# Shaping a minibinder against a Larkinella nucleotidyltransferase domain

The surface covered by this binder combined exposed aromatic side chains on helices, strands carrying acidic residues, and loops with polar and charged groups. It belonged to a nucleotidyltransferase domain-containing protein from Larkinella.

Target sequence: MLHSSLQAKLPQLIALLKNHKVKRAYAFGSVCTDRFTTQSDIDLLIDFEISEPFDGYAENFWNLEEELQKLLNRSVDLVPQHTLRNPYFISSVNRTRIPLYE

Starting sequence of the 94-residue minibinder: LVKKYWDYLPAIPRSALEVPGAREDLKEYIEARRGMPEDLKREGKGVDKEDLRELIENLRELTRLVYEEEEIDVDEVHRLNKKVSRLAMKLLFQ

Folding the sequences together gives this model.
Amino acid sequence: MLHSSLQAKLPQLIALLKNHKVKRAYAFGSVCTDRFTTQSDIDLLIDFEISEPFDGYAENFWNLEEELQKLLNRSVDLVPQHTLRNPYFISSVNRTRIPLYE
Amino acid sequence: LVKKYWDYLPAIPRSALEVPGAREDLKEYIEARRGMPEDLKREGKGVDKEDLRELIENLRELTRLVYEEEEIDVDEVHRLNKKVSRLAMKLLFQ
């Protein structure tokens, strides 16, 4: 179940993600559980529209991260799908993830 | 050059440091980046020498924390991994 503080900001969150070339996004980790606290990071799994390196990727990623942290007033851990490697981490992500949009 | 390192941009997230296989994953990130300073010297355009020095130094310290310590210091490894990742992205996408 997605924590209410994230749900309250969901329209703005989705708009930011879409404006930064993200075609699909999921929340995962503590924000999807009853262990979420005011001290918790927000974990987002993101899938970019372009699955290959693109010009401006670094600036796009950093700007998105910064804007999300401002919107959500806490640290955000942005995980692009193309970087997933560890099968234990992939399993952990898949157990808790909740779609923000697809 | 960017395509060679794409799977490692950005760094391992903090949440991935707390699951089984984290040490092995960190070692893979480190090994994948081991040749990056030389690649940047040879093929990089306008590479800032101070940034490159900083990348080398932080990658060395990250290596020590992952290979030489009995347990992963999650907070420090996360901090260094993010710093290395930011430098790598800056230098590769210039």

All structures here were modeled, so read every effect on binding as a prediction, not a measurement.

The binder met the target with helix 1, helix 2 and its flanking loops, part of helix 3, and one face of helix 5. Each step made one or more replacements in the working design, meaning the best design up to that point.

## Helix 3 and the edge of the site

With D25H/M36I, the binder was expected to bind more tightly. Both positions lay in helix 3, where H25 rested against target N86 as the aspartate had, and residue 36 made no lasting target contact in either form. The new interactions arose elsewhere: binder D7 formed a salt bridge with target R85, while binder S15 and K82 hydrogen-bonded to target D43 and the V76 backbone, respectively. Neither replacement could be credited alone, and both entered the working design.

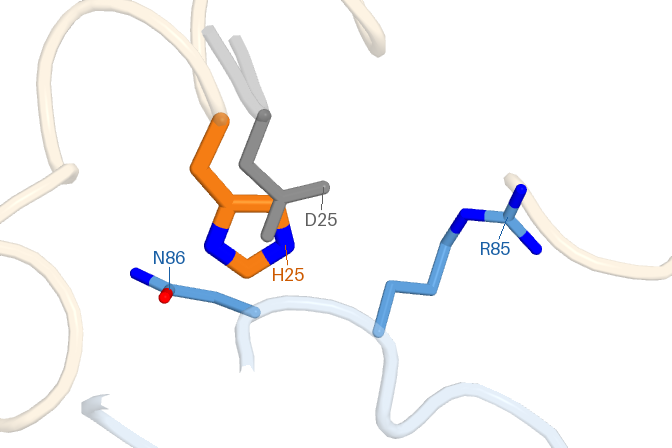
D25H beside target R85 and N86, with the old side chain in gray, the new one in orange and target residues in blue. The close-ups each come from a single predicted structure, whose polar contacts are dashed; some don't hold up in repeat predictions, and the text doesn't count them.

## The loop before helix 2 and the face of helix 5

Relative to the working design, P13V/R86E seemed to strongly disfavor complex formation. Binder P13 had nestled against target D77, V79 and F89, and binder R86 against target W62. The variant could not be placed reliably, so its contacts were unknown. Losing proline's rigidity or bringing an acid toward an acidic surface could each have contributed.

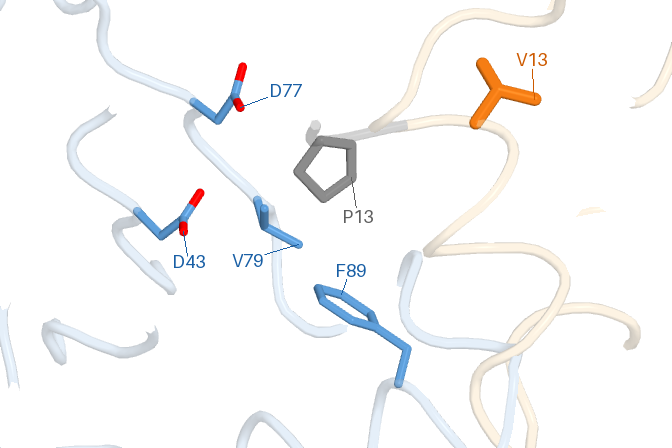
P13V overlaid on the earlier design's pose, with target D43, D77, V79 and F89.

For the H78I/K82H/R86L variant, predicted binding deteriorated. In binder helix 5, I78 lost the histidine's hydrogen bond to target D77. Binder H82 hydrogen-bonded to target E65, whereas the lysine had formed salt bridges with E65 and D77 and reached the V76 backbone. Binder L86 still touched target W62. Removing positive and polar groups opposite the target's acids was a plausible cause.

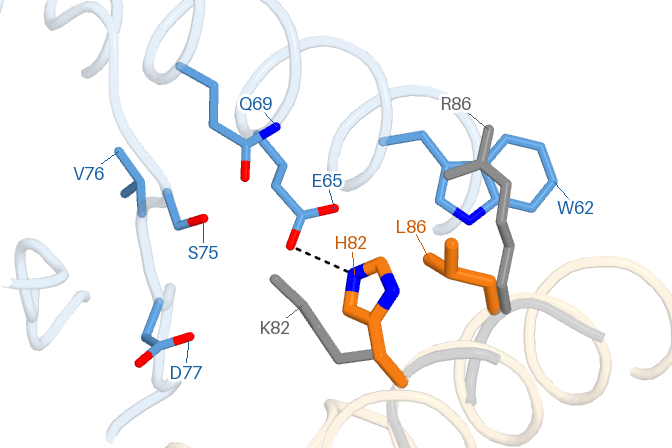
K82H and R86L facing target W62, E65, V76 and D77.

In silico, P13A/R14K/A22L lowered affinity sharply. Beforehand, binder P13 had sat against the target's strand, the R14 backbone had hydrogen-bonded to target D77, and binder A22 had grazed target N86. No dependable arrangement emerged for the variant. Having been replaced in both large setbacks, P13 became a suspect, although this step did not isolate it.

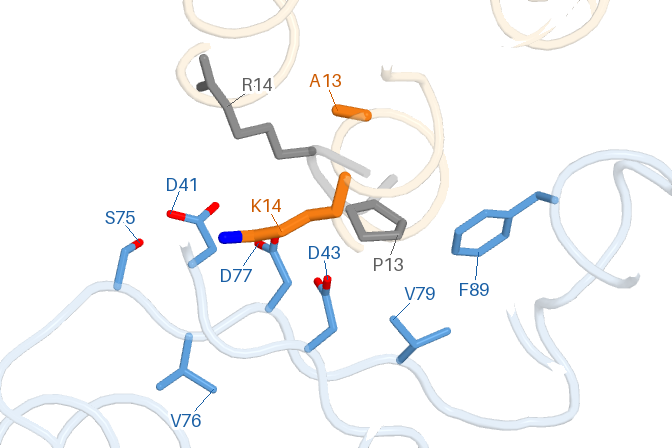
R14K and P13A overlaid on the earlier design's pose, near target D41, D43, D77, V79 and F89.

## Helices 1 and 2

The next step examined W6F/D7P, and modeled binding was diminished. At the end of binder helix 1, F6 retained tryptophan's contacts with target E52, P53, Y57 and H82. Binder P7, however, lost aspartate's hydrogen bond to target H82 and salt bridge to R85. Proline has neither a charge nor a backbone NH, which made it a plausible culprit, but more distant hydrogen bonds disappeared too.

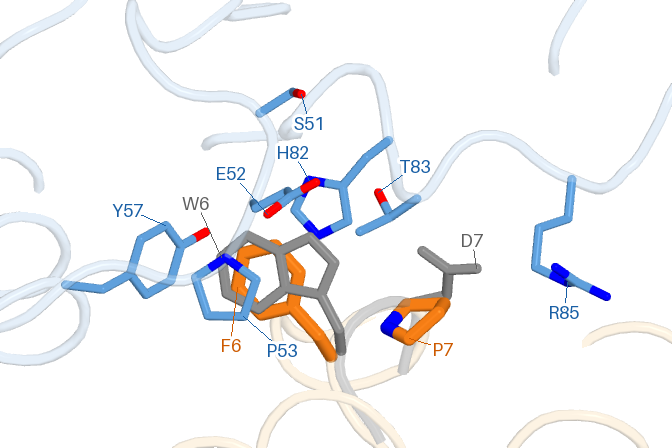
W6F and D7P beside target E52, P53, Y57, H82 and R85.

With R14A, computed binding came out weaker than for the working design. This helix 2 position kept its backbone hydrogen bond to target D77, so its direct contacts did not explain the drop. Arginine may have offered longer-range attraction to the nearby acids. Elsewhere, binder K82 lost its bond to the target V76 backbone.

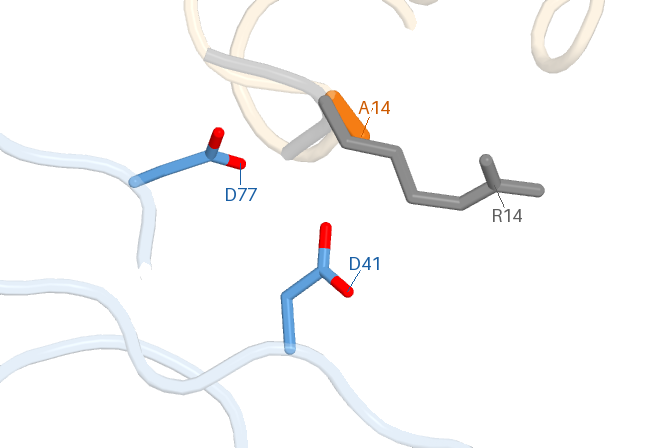
R14A near target D41 and D77.

With A16F/H25Y, the binder was expected to bind about as tightly as before. Binder F16 reached beyond target F89 to F28 and V93, and binder Y25 touched target F89 as well as N86. Meanwhile, binder Y8 lost hold of target R85, and binder P20 lost its backbone bond to target N86. The added aromatic contact may have been offset by these losses, and the working design stayed unchanged.

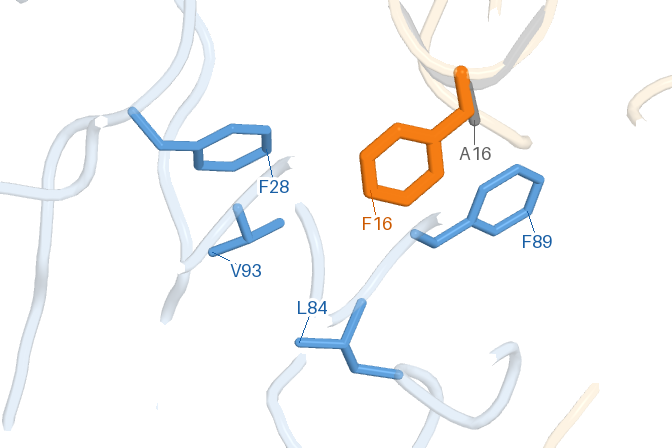
A16F among target F28, L84, F89 and V93.

Compared with the working design, P13T/R14F/R86K appeared to disfavor complex formation in the model. Binder T13 hydrogen-bonded to target D77 but gave up proline's nonpolar contacts with V79 and F89. Binder F14 only brushed target D77, without the earlier backbone bond, while binder K86 stayed on target W62. A new polar contact apparently could not make up for a looser fit along the strand.

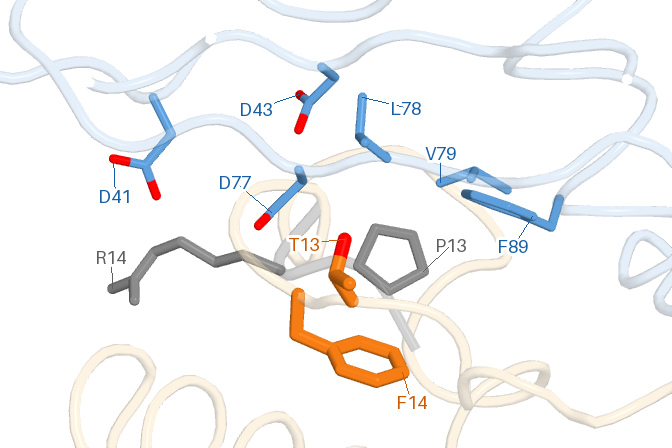
P13T and R14F beside target D41, D43, D77, V79 and F89.

## Helix 5 and the target's aromatic patch

For the R14K/A16Q/F93S variant, binding probably deteriorated, according to the prediction. Binder K14 kept the backbone bond to target D77, and binder Q16 still touched target F89. In helix 5, binder F93 had covered target P53, Y57 and A58, but serine met E59 instead, and binder M89 lost target Y57. Loss of nonpolar coverage was a reasonable explanation, though the other replacements may have shared the blame.

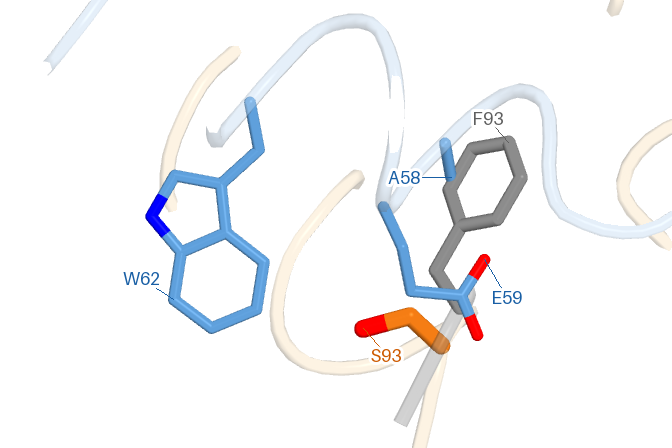
F93S near target A58, E59 and W62, with the old binder overlaid on the new pose.

In silico, M89F lowered affinity for the target. The binder's new phenylalanine touched target Y57, A58, F61 and W62, just as methionine had, so the contacts offered no explanation. A flexible methionine may fit among those rings more comfortably than a rigid, bulkier side chain.

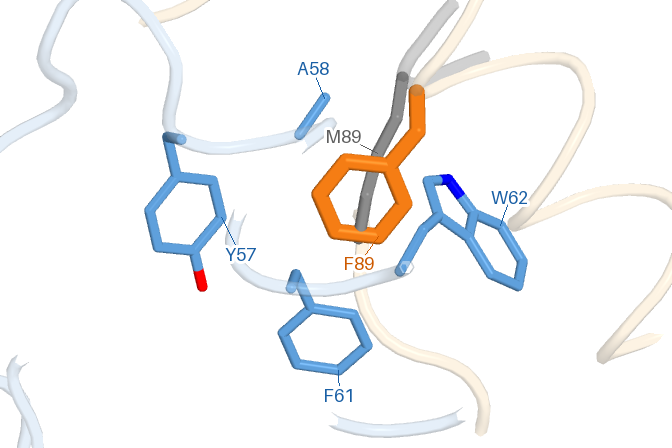
Binder replacement M89F against target Y57, A58, F61 and W62.

When R86I was examined alone, predicted binding was diminished. Both side chains lay against target W62. Arginine can spread its flat, charged end over a tryptophan ring, whereas isoleucine is short, branched and neutral. The result suggested that hydrophobic contact alone was not enough here.

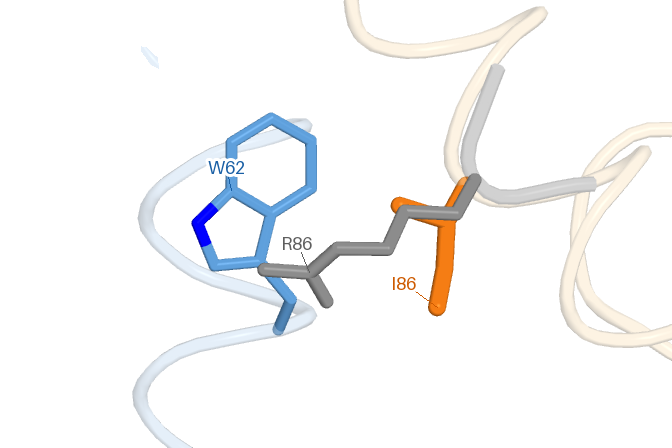
R86I next to target W62.

## Around target P53 and R85

With K3H/Y29Q/N81D, modeled binding came out stronger than for the working design. In binder helix 1, H3 settled against target P53, which lysine had only skimmed. In helix 3, Q29 turned tyrosine's marginal contact into a hydrogen bond with target R85. Binder residue 81 had no stable target partner before or after. Binder D7 also exchanged its salt bridge to target R85 for a backbone hydrogen bond, while binder Y8 and K82 lost hydrogen bonds. The replacements were carried forward together, their separate contributions unresolved.

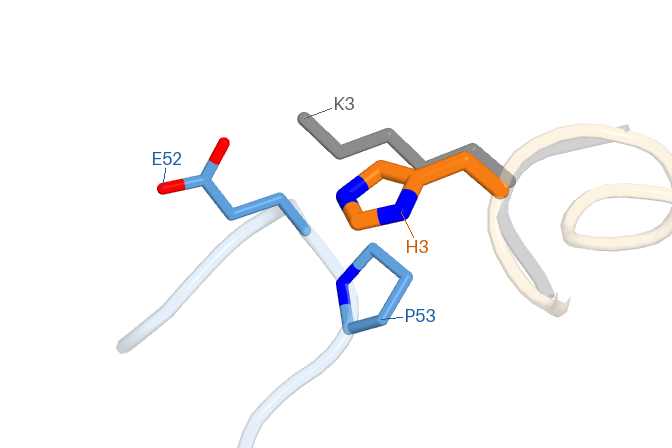
K3H beside target E52 and P53.

With P10Q/S15P/Q29P, the binder was expected to bind less tightly. In the binder's loop, Q10 kept target P80 and T83, reached F61 and hydrogen-bonded to Y57. However, the new prolines removed hydrogen bonds from binder S15 to target D43 and from binder Q29 to target R85. Both also sat in helices, where proline can strain the backbone, and these costs may have outweighed any gain.

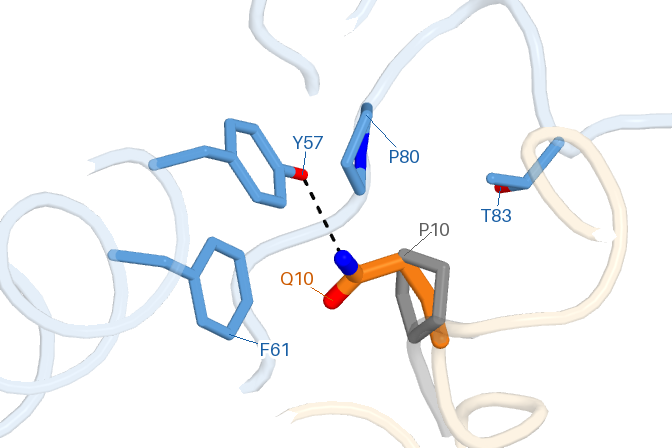
P10Q among target Y57, F61, P80 and T83.

Relative to the working design, H25D seemed to favor complex formation in the model, and it was kept. The restored aspartate still touched target N86 and now formed a salt bridge with target R85, while binder E28 and Q29 lost their polar bonds to that arginine. Charge pairing plausibly helped. The earlier gain from D25H/M36I might therefore have come from M36I, or the preference at position 25 might have shifted once Q29 was present.

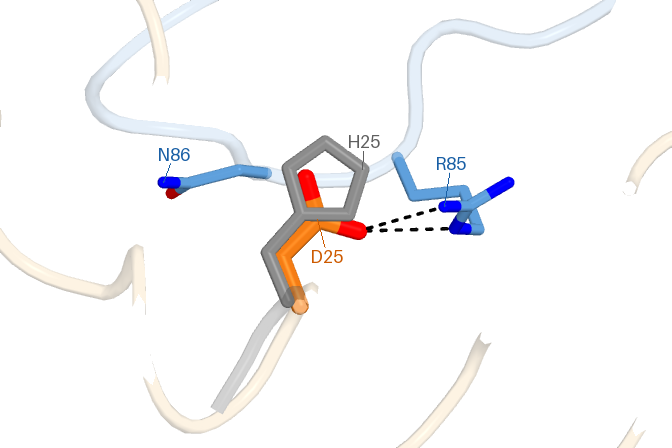
H25D beside target R85 and N86.

## Along helix 5

For the E28W/K82M variant, predicted binding worsened. Binder E28 had leaned on target R85, which tryptophan scarcely reached. Binder M82 preserved much of lysine's length but could not form its salt bridge with target E65. Both replacements removed a charge complementary to the nearby target residue, a likely source of the loss.

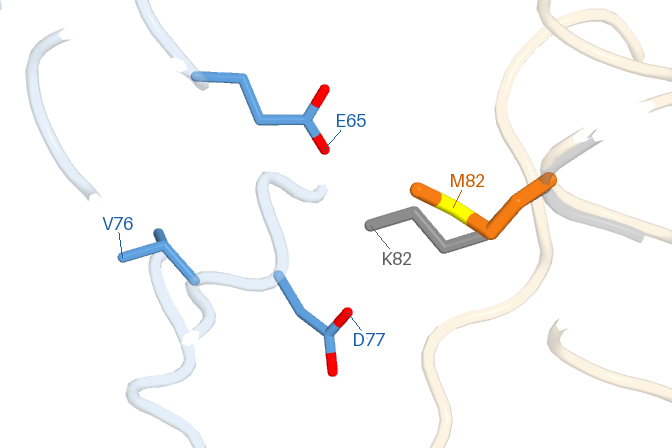
K82M near target E65, V76 and D77.

In silico, F93Q alone lowered affinity greatly. The glutamine left target P53, Y57 and A58 for E59 and W62, hydrogen-bonding to the E59 backbone. Farther away, binder V2 lost target P53, and binder D25 lost its salt bridge to target R85. Together with the earlier serine variant, this suggested that the phenyl ring helped seat the whole binder.

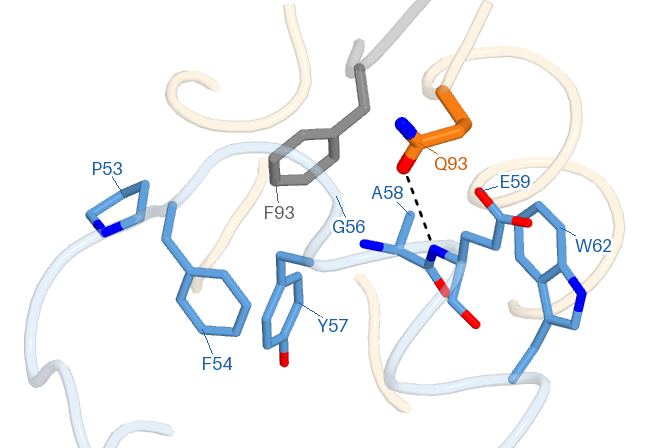
F93Q beside target P53, Y57, A58, E59 and W62.

## The loop between helices 1 and 2

P13L was examined next, and predicted binding was severely diminished. Proline's fit against target D77, V79 and F89 gave way to a complex too uncertain to interpret. This step isolated position 13. Because variants carrying valine, alanine and threonine had also fared worse, the site appeared to need proline's compact ring and constrained backbone more than hydrophobicity.

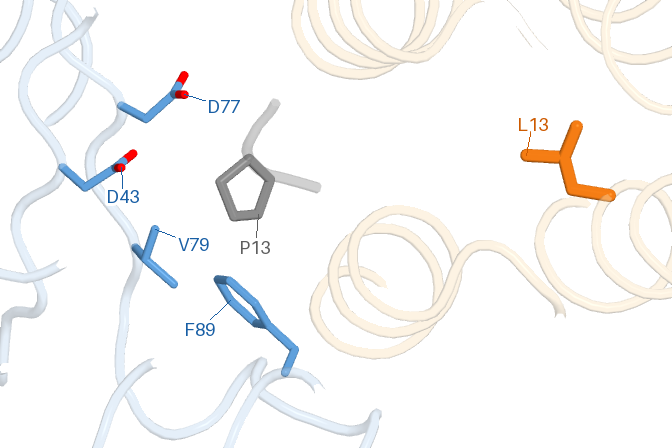
P13L overlaid on the earlier design's pose, with target D43, D77, V79 and F89.

With P10R/P20S/K82L, computed binding came out weaker than for the working design. Binder R10 kept proline's partners and added salt bridges to target E65 and D77, while binder L82 lost contact with E65. Binder S20 preserved the contacts with target N86 and Y88. The arginine may have merely taken over lysine's role, at the price of a more flexible loop.

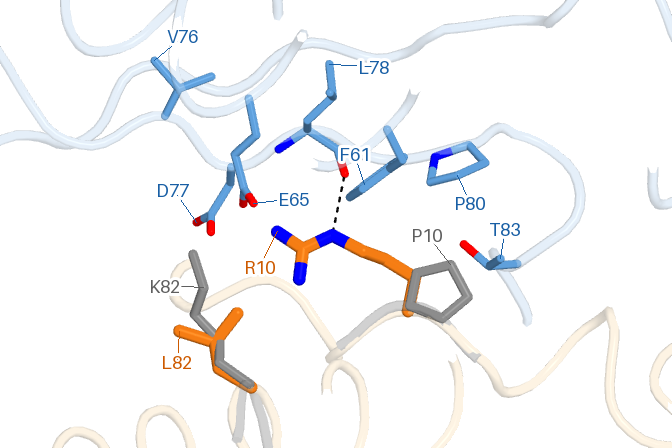
P10R and K82L near target F61, E65, D77, L78 and P80.

With P10E, the binder was expected to bind less tightly. Glutamate retained target P80 and T83, touched F61 and hydrogen-bonded to Y57. However, binder D7 lost its hydrogen bond to target H82, and binder D25 its salt bridge to target R85. As with glutamine and arginine, extra local contacts brought no predicted gain, perhaps because proline held the loop in a useful shape.

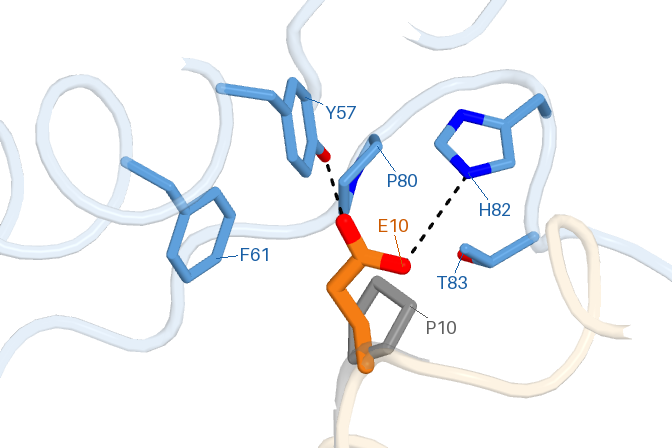
P10E among target Y57, F61, P80, H82 and T83.

## What this surface wanted from a binder

The best design overall was the working design left by H25D. It differed from the start by K3H/Y29Q/M36I/N81D, was predicted to bind far better, and had a confidently modeled interface.

Final sequence: LVHKYWDYLPAIPRSALEVPGAREDLKEQIEARRGIPEDLKREGKGVDKEDLRELIENLRELTRLVYEEEEIDVDEVHRLDKKVSRLAMKLLFQ

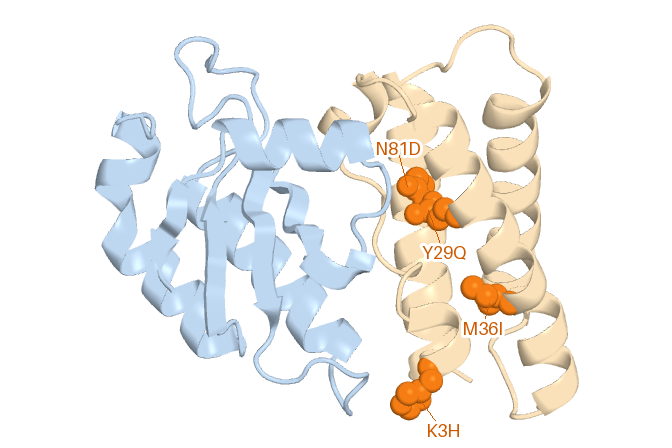
The whole final complex, with the target in pale blue, the binder in pale orange and side chains that differ from the start as orange spheres.

The predictions favored a rigid loop, with binder P13 against target D77, V79 and F89 and binder P10 against target P80 and T83. On the aromatic patch, they favored binder F93 over target P53, Y57 and A58, a flexible M89 beside it, and binder R86 on target W62. P13 and F93 were the costliest positions to replace singly.

Around those anchors, the models preferred complementary polar groups: binder K82 opposite target E65, binder R14 and S15 near the target's acidic strands, and binder D7 and D25 around target H82 and R85. Support for binder H3, Q29, I36 and D81 came only from combined replacements.

The predictions argued against polar side chains at binder position 93, replacing the loop prolines at 10 and 13, putting proline where a side chain made a hydrogen bond, and removing positive charges near the target's acids. They also gave no reward for longer side chains that gained local contacts while established ones slipped elsewhere.